# Mutations in a minibinder against a Rieske domain-containing protein

The starting design is an 81-residue minibinder that rests two helices against a Rieske domain-containing protein from Pseudomonadota. All structures and outcomes described here are model predictions, not experimental measurements.

Target sequence: MMKVGEMSELSAEKPLRVSLGSEKILIFLVNGAPVATAARCPHAHGPLHQGELCGTVLTCPWHGWSFDLVTGECEEDPDLLLQRYDVKVDGNDILVSQVPA

Starting binder sequence: GPGGPLSPAERRRLERRLAWLERVIARNRARLREKRRQLKAAAGRDPALVAKLKRQYDMVRNKLEKVYMQRFAVQQRLRAQ

This is the structural model for those sequences.
């Protein structure tokens, strides 16, 4: 796992945009815990950091495709998953596995 | 295939698909109700927020139209048996 950010930087209003090696990922605060996802919508590569998070469901601003951040499931296509990464919190450090979840 | 008899595995798959679609419909109908409530609260106070909420409302409505069509197609497949 590698450190990508800090818990003190997280807010419910905006995800963190951070680097995981050569990739950009997002860290959302969901029910008090960090959730790590791909930065781009798997449908058409829309910018998920500009999406609306309601409960555990994130909606992409481009075409309105929605993903449950807890399960990765897509509302529009049950066979499409939002890529997630395993996350660990160590004190104030957010650690993310470079191996997709 | 389409319109022909369903195998037991195909029927189970369509039944799971239908259950999934029903959950998506319920969630998004609740989102429409909440967006309408937010629009009423913002009306006459915050034009930028009203515009944003209207766009979000329309996106949810468009999604529901598509999901209703998918549910109808699955229901027709299940009824044809």
């Amino acid at each position: 796992m590698m450190k990508v950010g800090e818990m003190s930087e997280l807010s419910a209003e905006k995800p963190l945009r951070v680097s995981l090696g050569s990739e950009k990922i997002l860290i959302f605060l969901v029910n008090g815990a960090p959730v790590a996802t791909a930065a781009r919508c798997p449908h058409a590569h829309g910018p998920l950091h500009q999406g609306e998070l309601c409960g555990t469901v994130l909606t992409c601003p481009w075409h309105g495709w929605s993903f449950d951040l807890v399960t990765g499931e897509c509302e529009e296509d049950p066979d499409l998953l939002l890529q997630r990464y395993d996350v660990k919190v160590d004190g104030n450090d957010i650690l993310v596995s470079q191996v997709p979840a | 295939g389409p319109g022909g008899p369903l195998s037991p595995a195909e029927r189970r798959r369509l039944e799971r698909r239908l259950a999934w679609l029903e959950r998506v419909i319920a969630r998004n109908r609740a989102r429409l109700r909440e967006k309408r409530r937010q629009l009423k609260a913002a009306a006459g106070r915050d034009p930028a927020l009203v515009a944003k909420l209207k766009r979000q409302y329309d996106m949810v409505r468009n999604k529901l139209e598509k999901v209703y069509m998918q549910r109808f197609a699955v229901q027709q497949r299940l009824r044809a048996q």

On binder helix 1, R17 lies against target P78, and W20 covers target E73, C74, E75 and P78. Binder V24, R27 and N28 meet target E75 through packing, a salt bridge and a hydrogen bond, respectively, with R27 also touching target V57. Binder R31 and K35 form salt bridges with target E52, and R31 hydrogen-bonds to target T59. From helix 2, K63 pairs with target E75 and E76 and hydrogen-bonds to target S66 and the G64 backbone.

This design is the first running best. All mutations are in the binder.

## Round 1: Q56N

Set against the running best, Q56N is predicted to bind far worse. Binder Q56, on helix 2, only grazes target E52. Asparagine keeps the amide on a shorter side chain, yet the variant cannot be placed reliably on the target. So faint a contact does not explain the large loss, and Q56 stays.

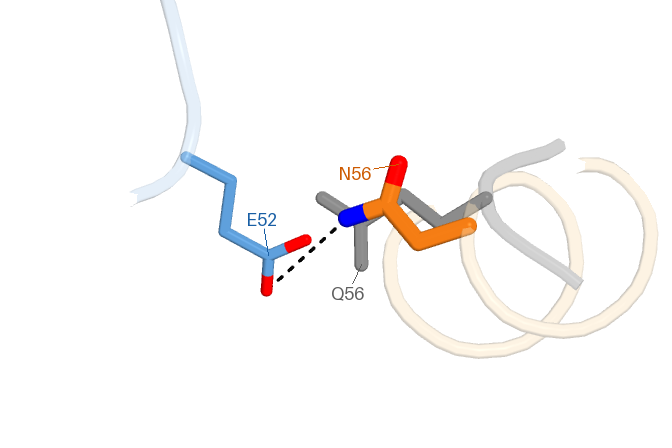
Q56N near target E52, with the old side chain in gray, the new one in orange and target residues in blue. The close-ups each come from a single predicted structure, whose polar contacts are dashed; the text counts only contacts that most of the models share.

## Round 2: N28Y+Q56G

The binder bearing N28Y+Q56G is predicted to underperform the running best by a wide margin. No dependable binding mode emerges. Tyrosine replaces the small helix 1 amide that hydrogen-bonds to target E75, and may be too bulky there. Glycine removes the side chain near target E52 and tends to weaken helices. Either could be responsible, and neither is kept.

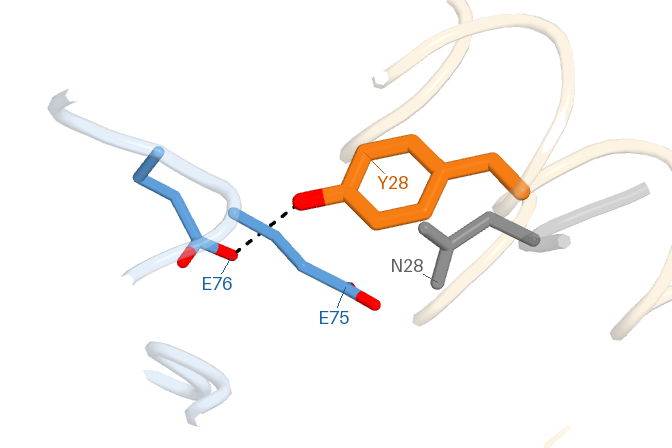
N28Y with target E75 and E76.

## Round 3: K35W

Computational scoring places K35W below the running best. On helix 1, the salt bridge to target E52 gives way to a ring resting against target C54. Elsewhere, binder R23 gains a salt bridge to target E73, but R17 leaves target P78 and K63 loses its hydrogen bond to the target G64 backbone. The new contacts apparently do not repay those lost, so K35 remains.

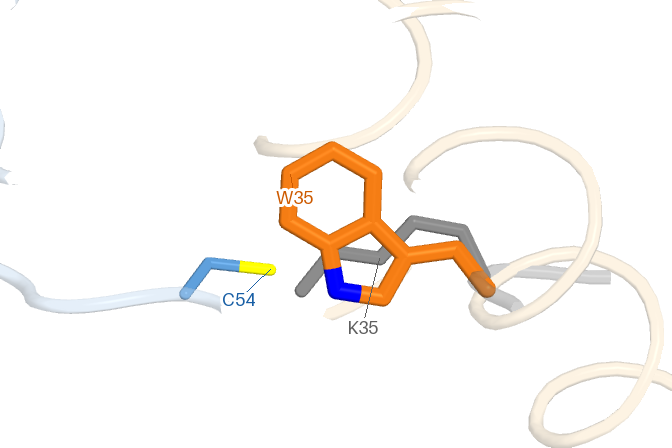
K35W with target C54, the old binder laid onto the new pose.

## Round 4: W20F+A51R+K66L+F72A

For the W20F+A51R+K66L+F72A variant, the predicted result is a gain in binding over the running best. The smaller ring at binder position 20 has a narrower footprint, centered on target E75. On helix 2, L66 lies against target E76, where lysine made no lasting contact, and Q70 gains a hydrogen bond to the E76 backbone. Binder positions 51 and 72 stay clear of the target.

Leucine may suit this spot because even glutamate has a nonpolar stem to pack against, but no mutation can be credited individually. All four enter the new running best.

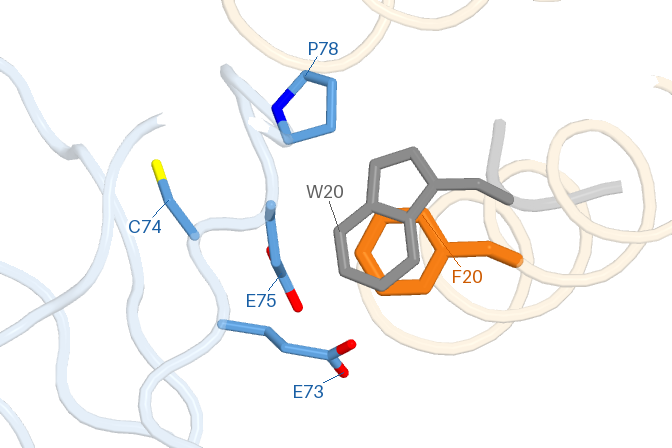
W20F with target E73, C74, E75 and P78.

## Round 5: R31M

According to the prediction, R31M makes the binder worse at holding the target than the running best. Methionine touches target C54 and V57 but cannot replace arginine's salt bridge to E52. The binder moves, forming salt bridges to target D68 and E13 while losing the link from its K35 to E52 and from its M59 to target H63. R31 probably helps hold helix 1 in register, and it is retained.

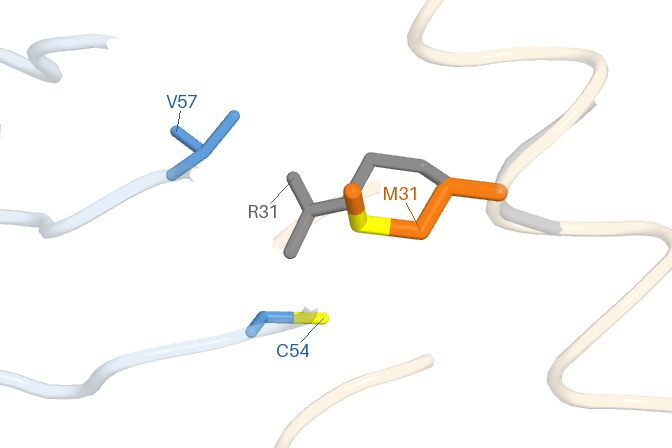
R31M with target C54 and V57, the old binder superposed on the new pose.

## Round 6: R17F+F20H+V24H+L66E

If the binder takes on R17F+F20H+V24H+L66E, its engagement with the target will likely be severely impaired. Its placement becomes uncertain. The original side chains lie against target P78 (R17), E75 (F20 and V24) and E76 (L66). The mutations remove a positive charge, make the cover over E75 more polar and put an acid beside E76. Any of these could hurt on an acidic loop, and the set is dropped.

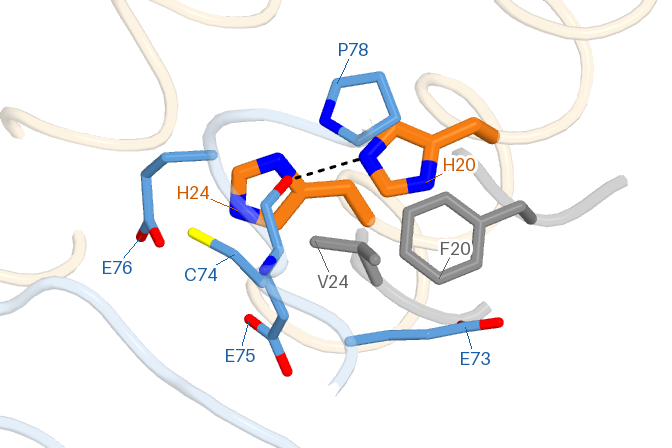
F20H and V24H with target E73, C74, E75, E76 and P78.

## Round 7: E34R+V60I

Set against the running best, E34R+V60I is predicted to bind better. On helix 1, R34 just brushes target C54, whereas glutamate made no lasting contact. Position 60, on helix 2, stays off the target with either side chain. Swapping an acid for a base may suit the negatively charged surface, and isoleucine may support the binder's fold, but the contacts establish neither explanation. Both are carried forward.

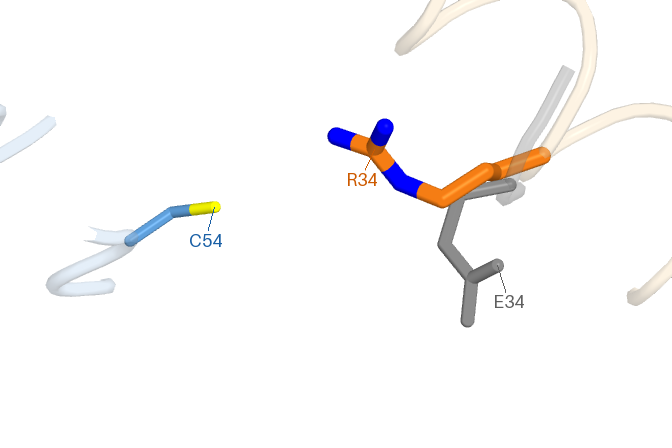
E34R with target C54.

## Round 8: V24M+R34E

The binder bearing V24M+R34E is predicted to underperform the running best badly. M24 still touches target E75, while the restored E34 loses the light contact with target C54. The binder settles differently, gaining salt bridges to target E73 and D68 but breaking those from R31 to target E52 and from K63 to target E75. The longer methionine may displace the helix, although the charge reversal could also contribute. Neither is adopted.

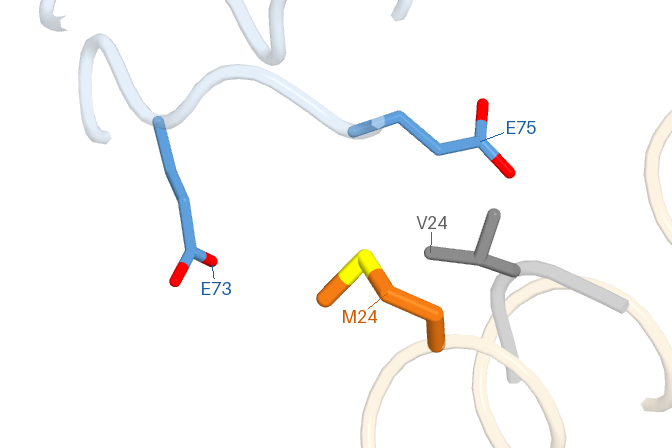
V24M with target E73 and E75.

## Round 9: R31K

Computational scoring places R31K far below the running best. Lysine preserves the positive charge facing target E52, yet no reliable complex is predicted. Together with R31M, this suggests that the site depends on arginine's reach and its broad, hydrogen-bonding guanidinium group, beyond charge alone. R31 stays.

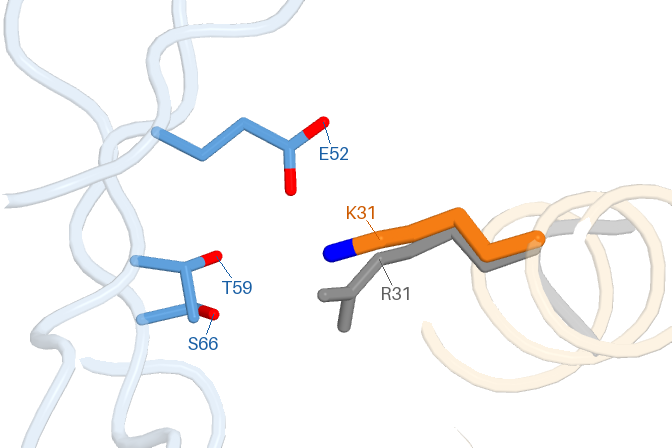
R31K with target E52, T59 and S66.

## Round 10: F20H+V24I

For the F20H+V24I variant, predicted binding shows a loss relative to the running best. In that design, binder F20 lies across target E73 and E75, whereas H20 only skims E73. I24 keeps valine's contact with E75. Poorer coverage by the smaller, more polar ring is a plausible cause, though the added bulk at position 24 cannot be excluded. The pair is set aside.

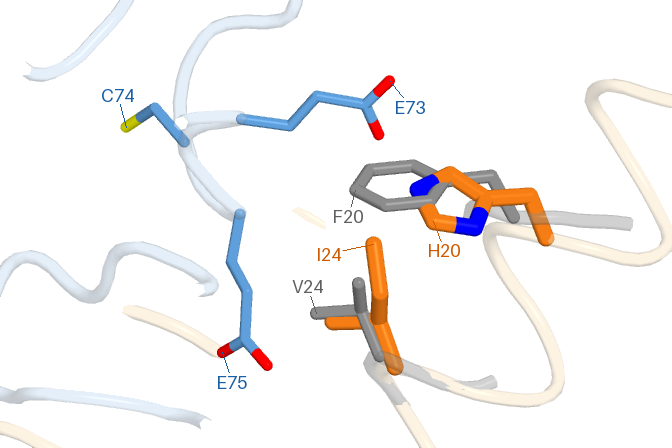
F20H and V24I with target E73, C74 and E75.

## Round 11: F20L+K35R+K63R+V67L

According to the prediction, F20L+K35R+K63R+V67L makes the binder much worse at holding the target. Each substitution is chemically mild, yet the model finds no convincing arrangement. Binder K35 and V67 make only marginal contact in the running best, with target E52 and E75 respectively. F20L removes the ring over target E73 and E75, while K63R puts a larger group among target G64, S66, E75 and E76. These last two are plausible causes, but their effects are not separated. None is kept.

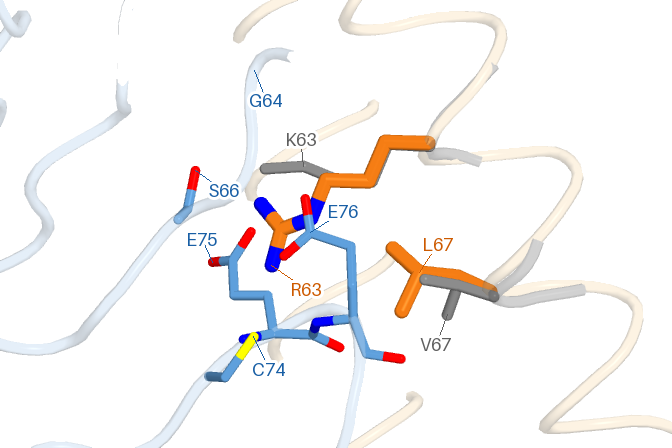
K63R and V67L with target G64, S66, C74, E75 and E76, the variant laid onto the earlier design's pose.

## Round 12: V24R+R34E

If the binder takes on V24R+R34E, its engagement with the target will likely be greatly impaired. R24 touches target E75, hydrogen-bonds to its backbone and forms a salt bridge with target E76, while E34 no longer reaches target C54. These attractive contacts come with a different binding mode, suggesting that arginine fits poorly in valine's space. Because R34E is present here as in round 8, position 24 cannot be blamed alone. The running best is unchanged.

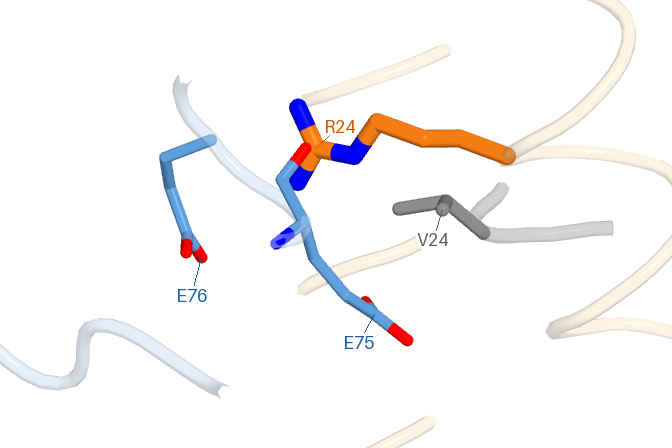
V24R with target E75 and E76.

## Round 13: F20D+M59F

Set against the running best, F20D+M59F is predicted to bind far worse. No trustworthy complex is obtained. Aspartate replaces the ring over target E73 and E75 with a negative charge that they would probably repel. On helix 2, the flexible M59 lies against target H63 and G64, where a rigid phenylalanine may fit less well. Either could explain the loss, and both are discarded.

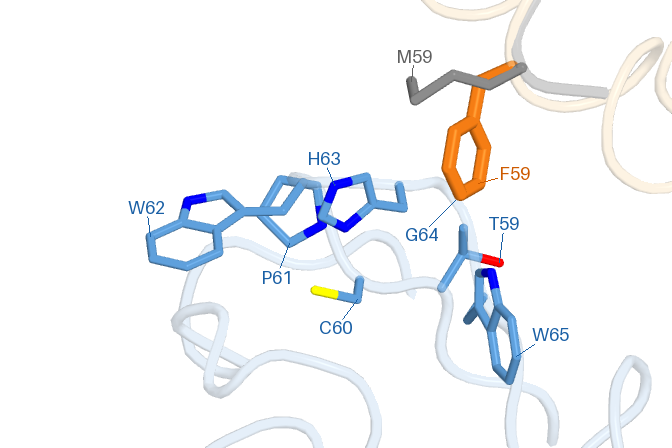
M59F with the target stretch from T59 to W65, including H63 and G64, the variant laid onto the earlier design's pose.

## Round 14: L66Y

The binder bearing L66Y is predicted to underperform the running best substantially. Tyrosine rests against target E76 just as leucine does, so the contacts do not account for the result. The larger ring with its polar tip may simply fit this helix 2 site less well. L66 remains.

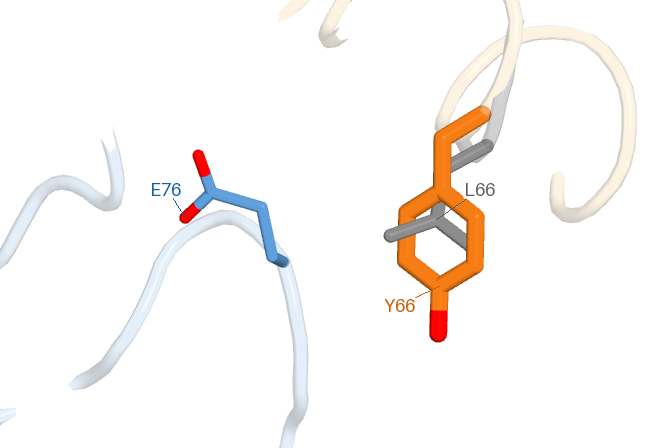
L66Y with target E76.

## Round 15: K63E

Computational scoring places K63E far below the running best. The variant has no well-defined position on the target. Lysine forms salt bridges with target E75 and E76 and donates hydrogen bonds to target S66 and the G64 backbone. Glutamate can do neither, and probably adds repulsion within this cluster of oxygens. K63 is retained.

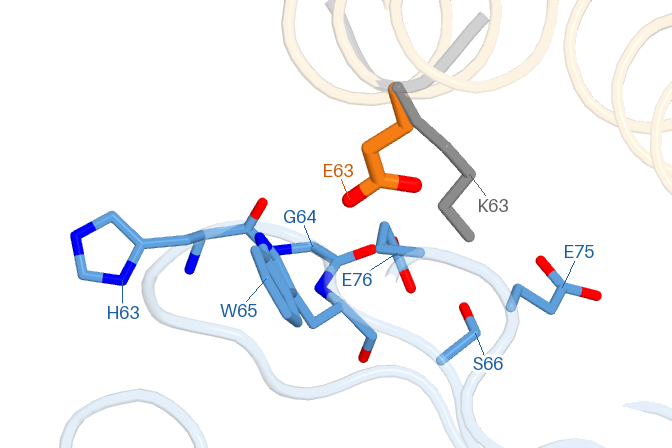
K63E with target H63, G64, W65, S66, E75 and E76, the variant superposed on the earlier design's pose.

## Round 16: Y57M

For the Y57M variant, the predicted result is a gain in binding over the running best. Neither side chain at this helix 2 position makes lasting contact with the target, but binder R27 gains a hydrogen bond to target S66. The effect is presumably indirect, perhaps through the way the helices sit together. Y57M is carried forward.

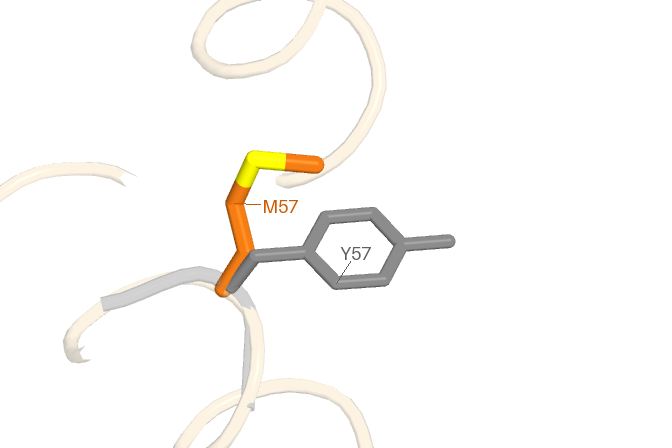
Y57M, with no target residue close enough to be drawn.

## The final design

The best design overall carries W20F+E34R+A51R+Y57M+V60I+K66L+F72A. It is predicted to bind far better than the starting design, and its interface is modelled with confidence.

Final binder sequence: GPGGPLSPAERRRLERRLAFLERVIARNRARLRRKRRQLKAAAGRDPALVRKLKRQMDMIRNKLELVYMQRAAVQQRLRAQ

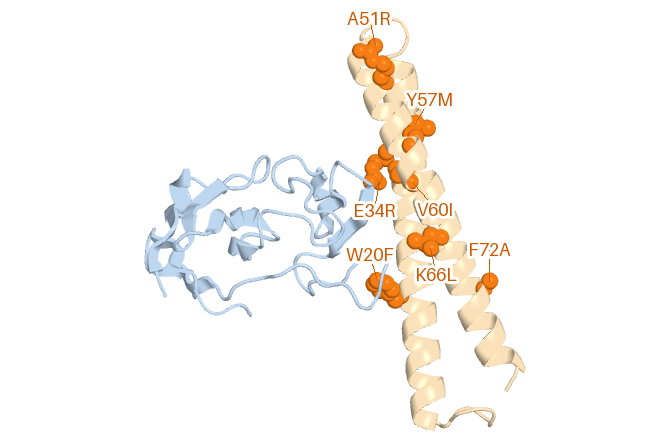
The whole final complex, with the target in pale blue, the binder in pale orange and side chains that differ from the start as orange spheres.

## What the target wants from a binder

The predictions favor precisely placed positive charges against two acidic sites. At target E75 and E76, binder K63 pairs with both acids and hydrogen-bonds to target G64 and S66, while binder R27 and N28 add polar contacts to E75. At target E52, they favor arginine at binder position 31, which neither lysine nor methionine replaces, supported by lysine at 35.

Around these charges, the favored design uses nonpolar side chains of moderate size: F20 and V24 over target E75, M59 against target H63 and G64, and L66 against target E76. Binder R17 on target P78 and Q70 on the E76 backbone complete the edge. Evidence for positions 20, 24 and 59 comes only from combined mutations. Positions with little or no contact also matter, with methionine favored over tyrosine at 57 and glutamine over asparagine at 56.

The predictions argue against acids facing the target's glutamate-rich loop, most clearly at binder position 63, and against large aromatic rings at 35 and 66. They also caution against longer side chains at 24, and against new contacts that come at the cost of moving the binder off its existing salt bridges.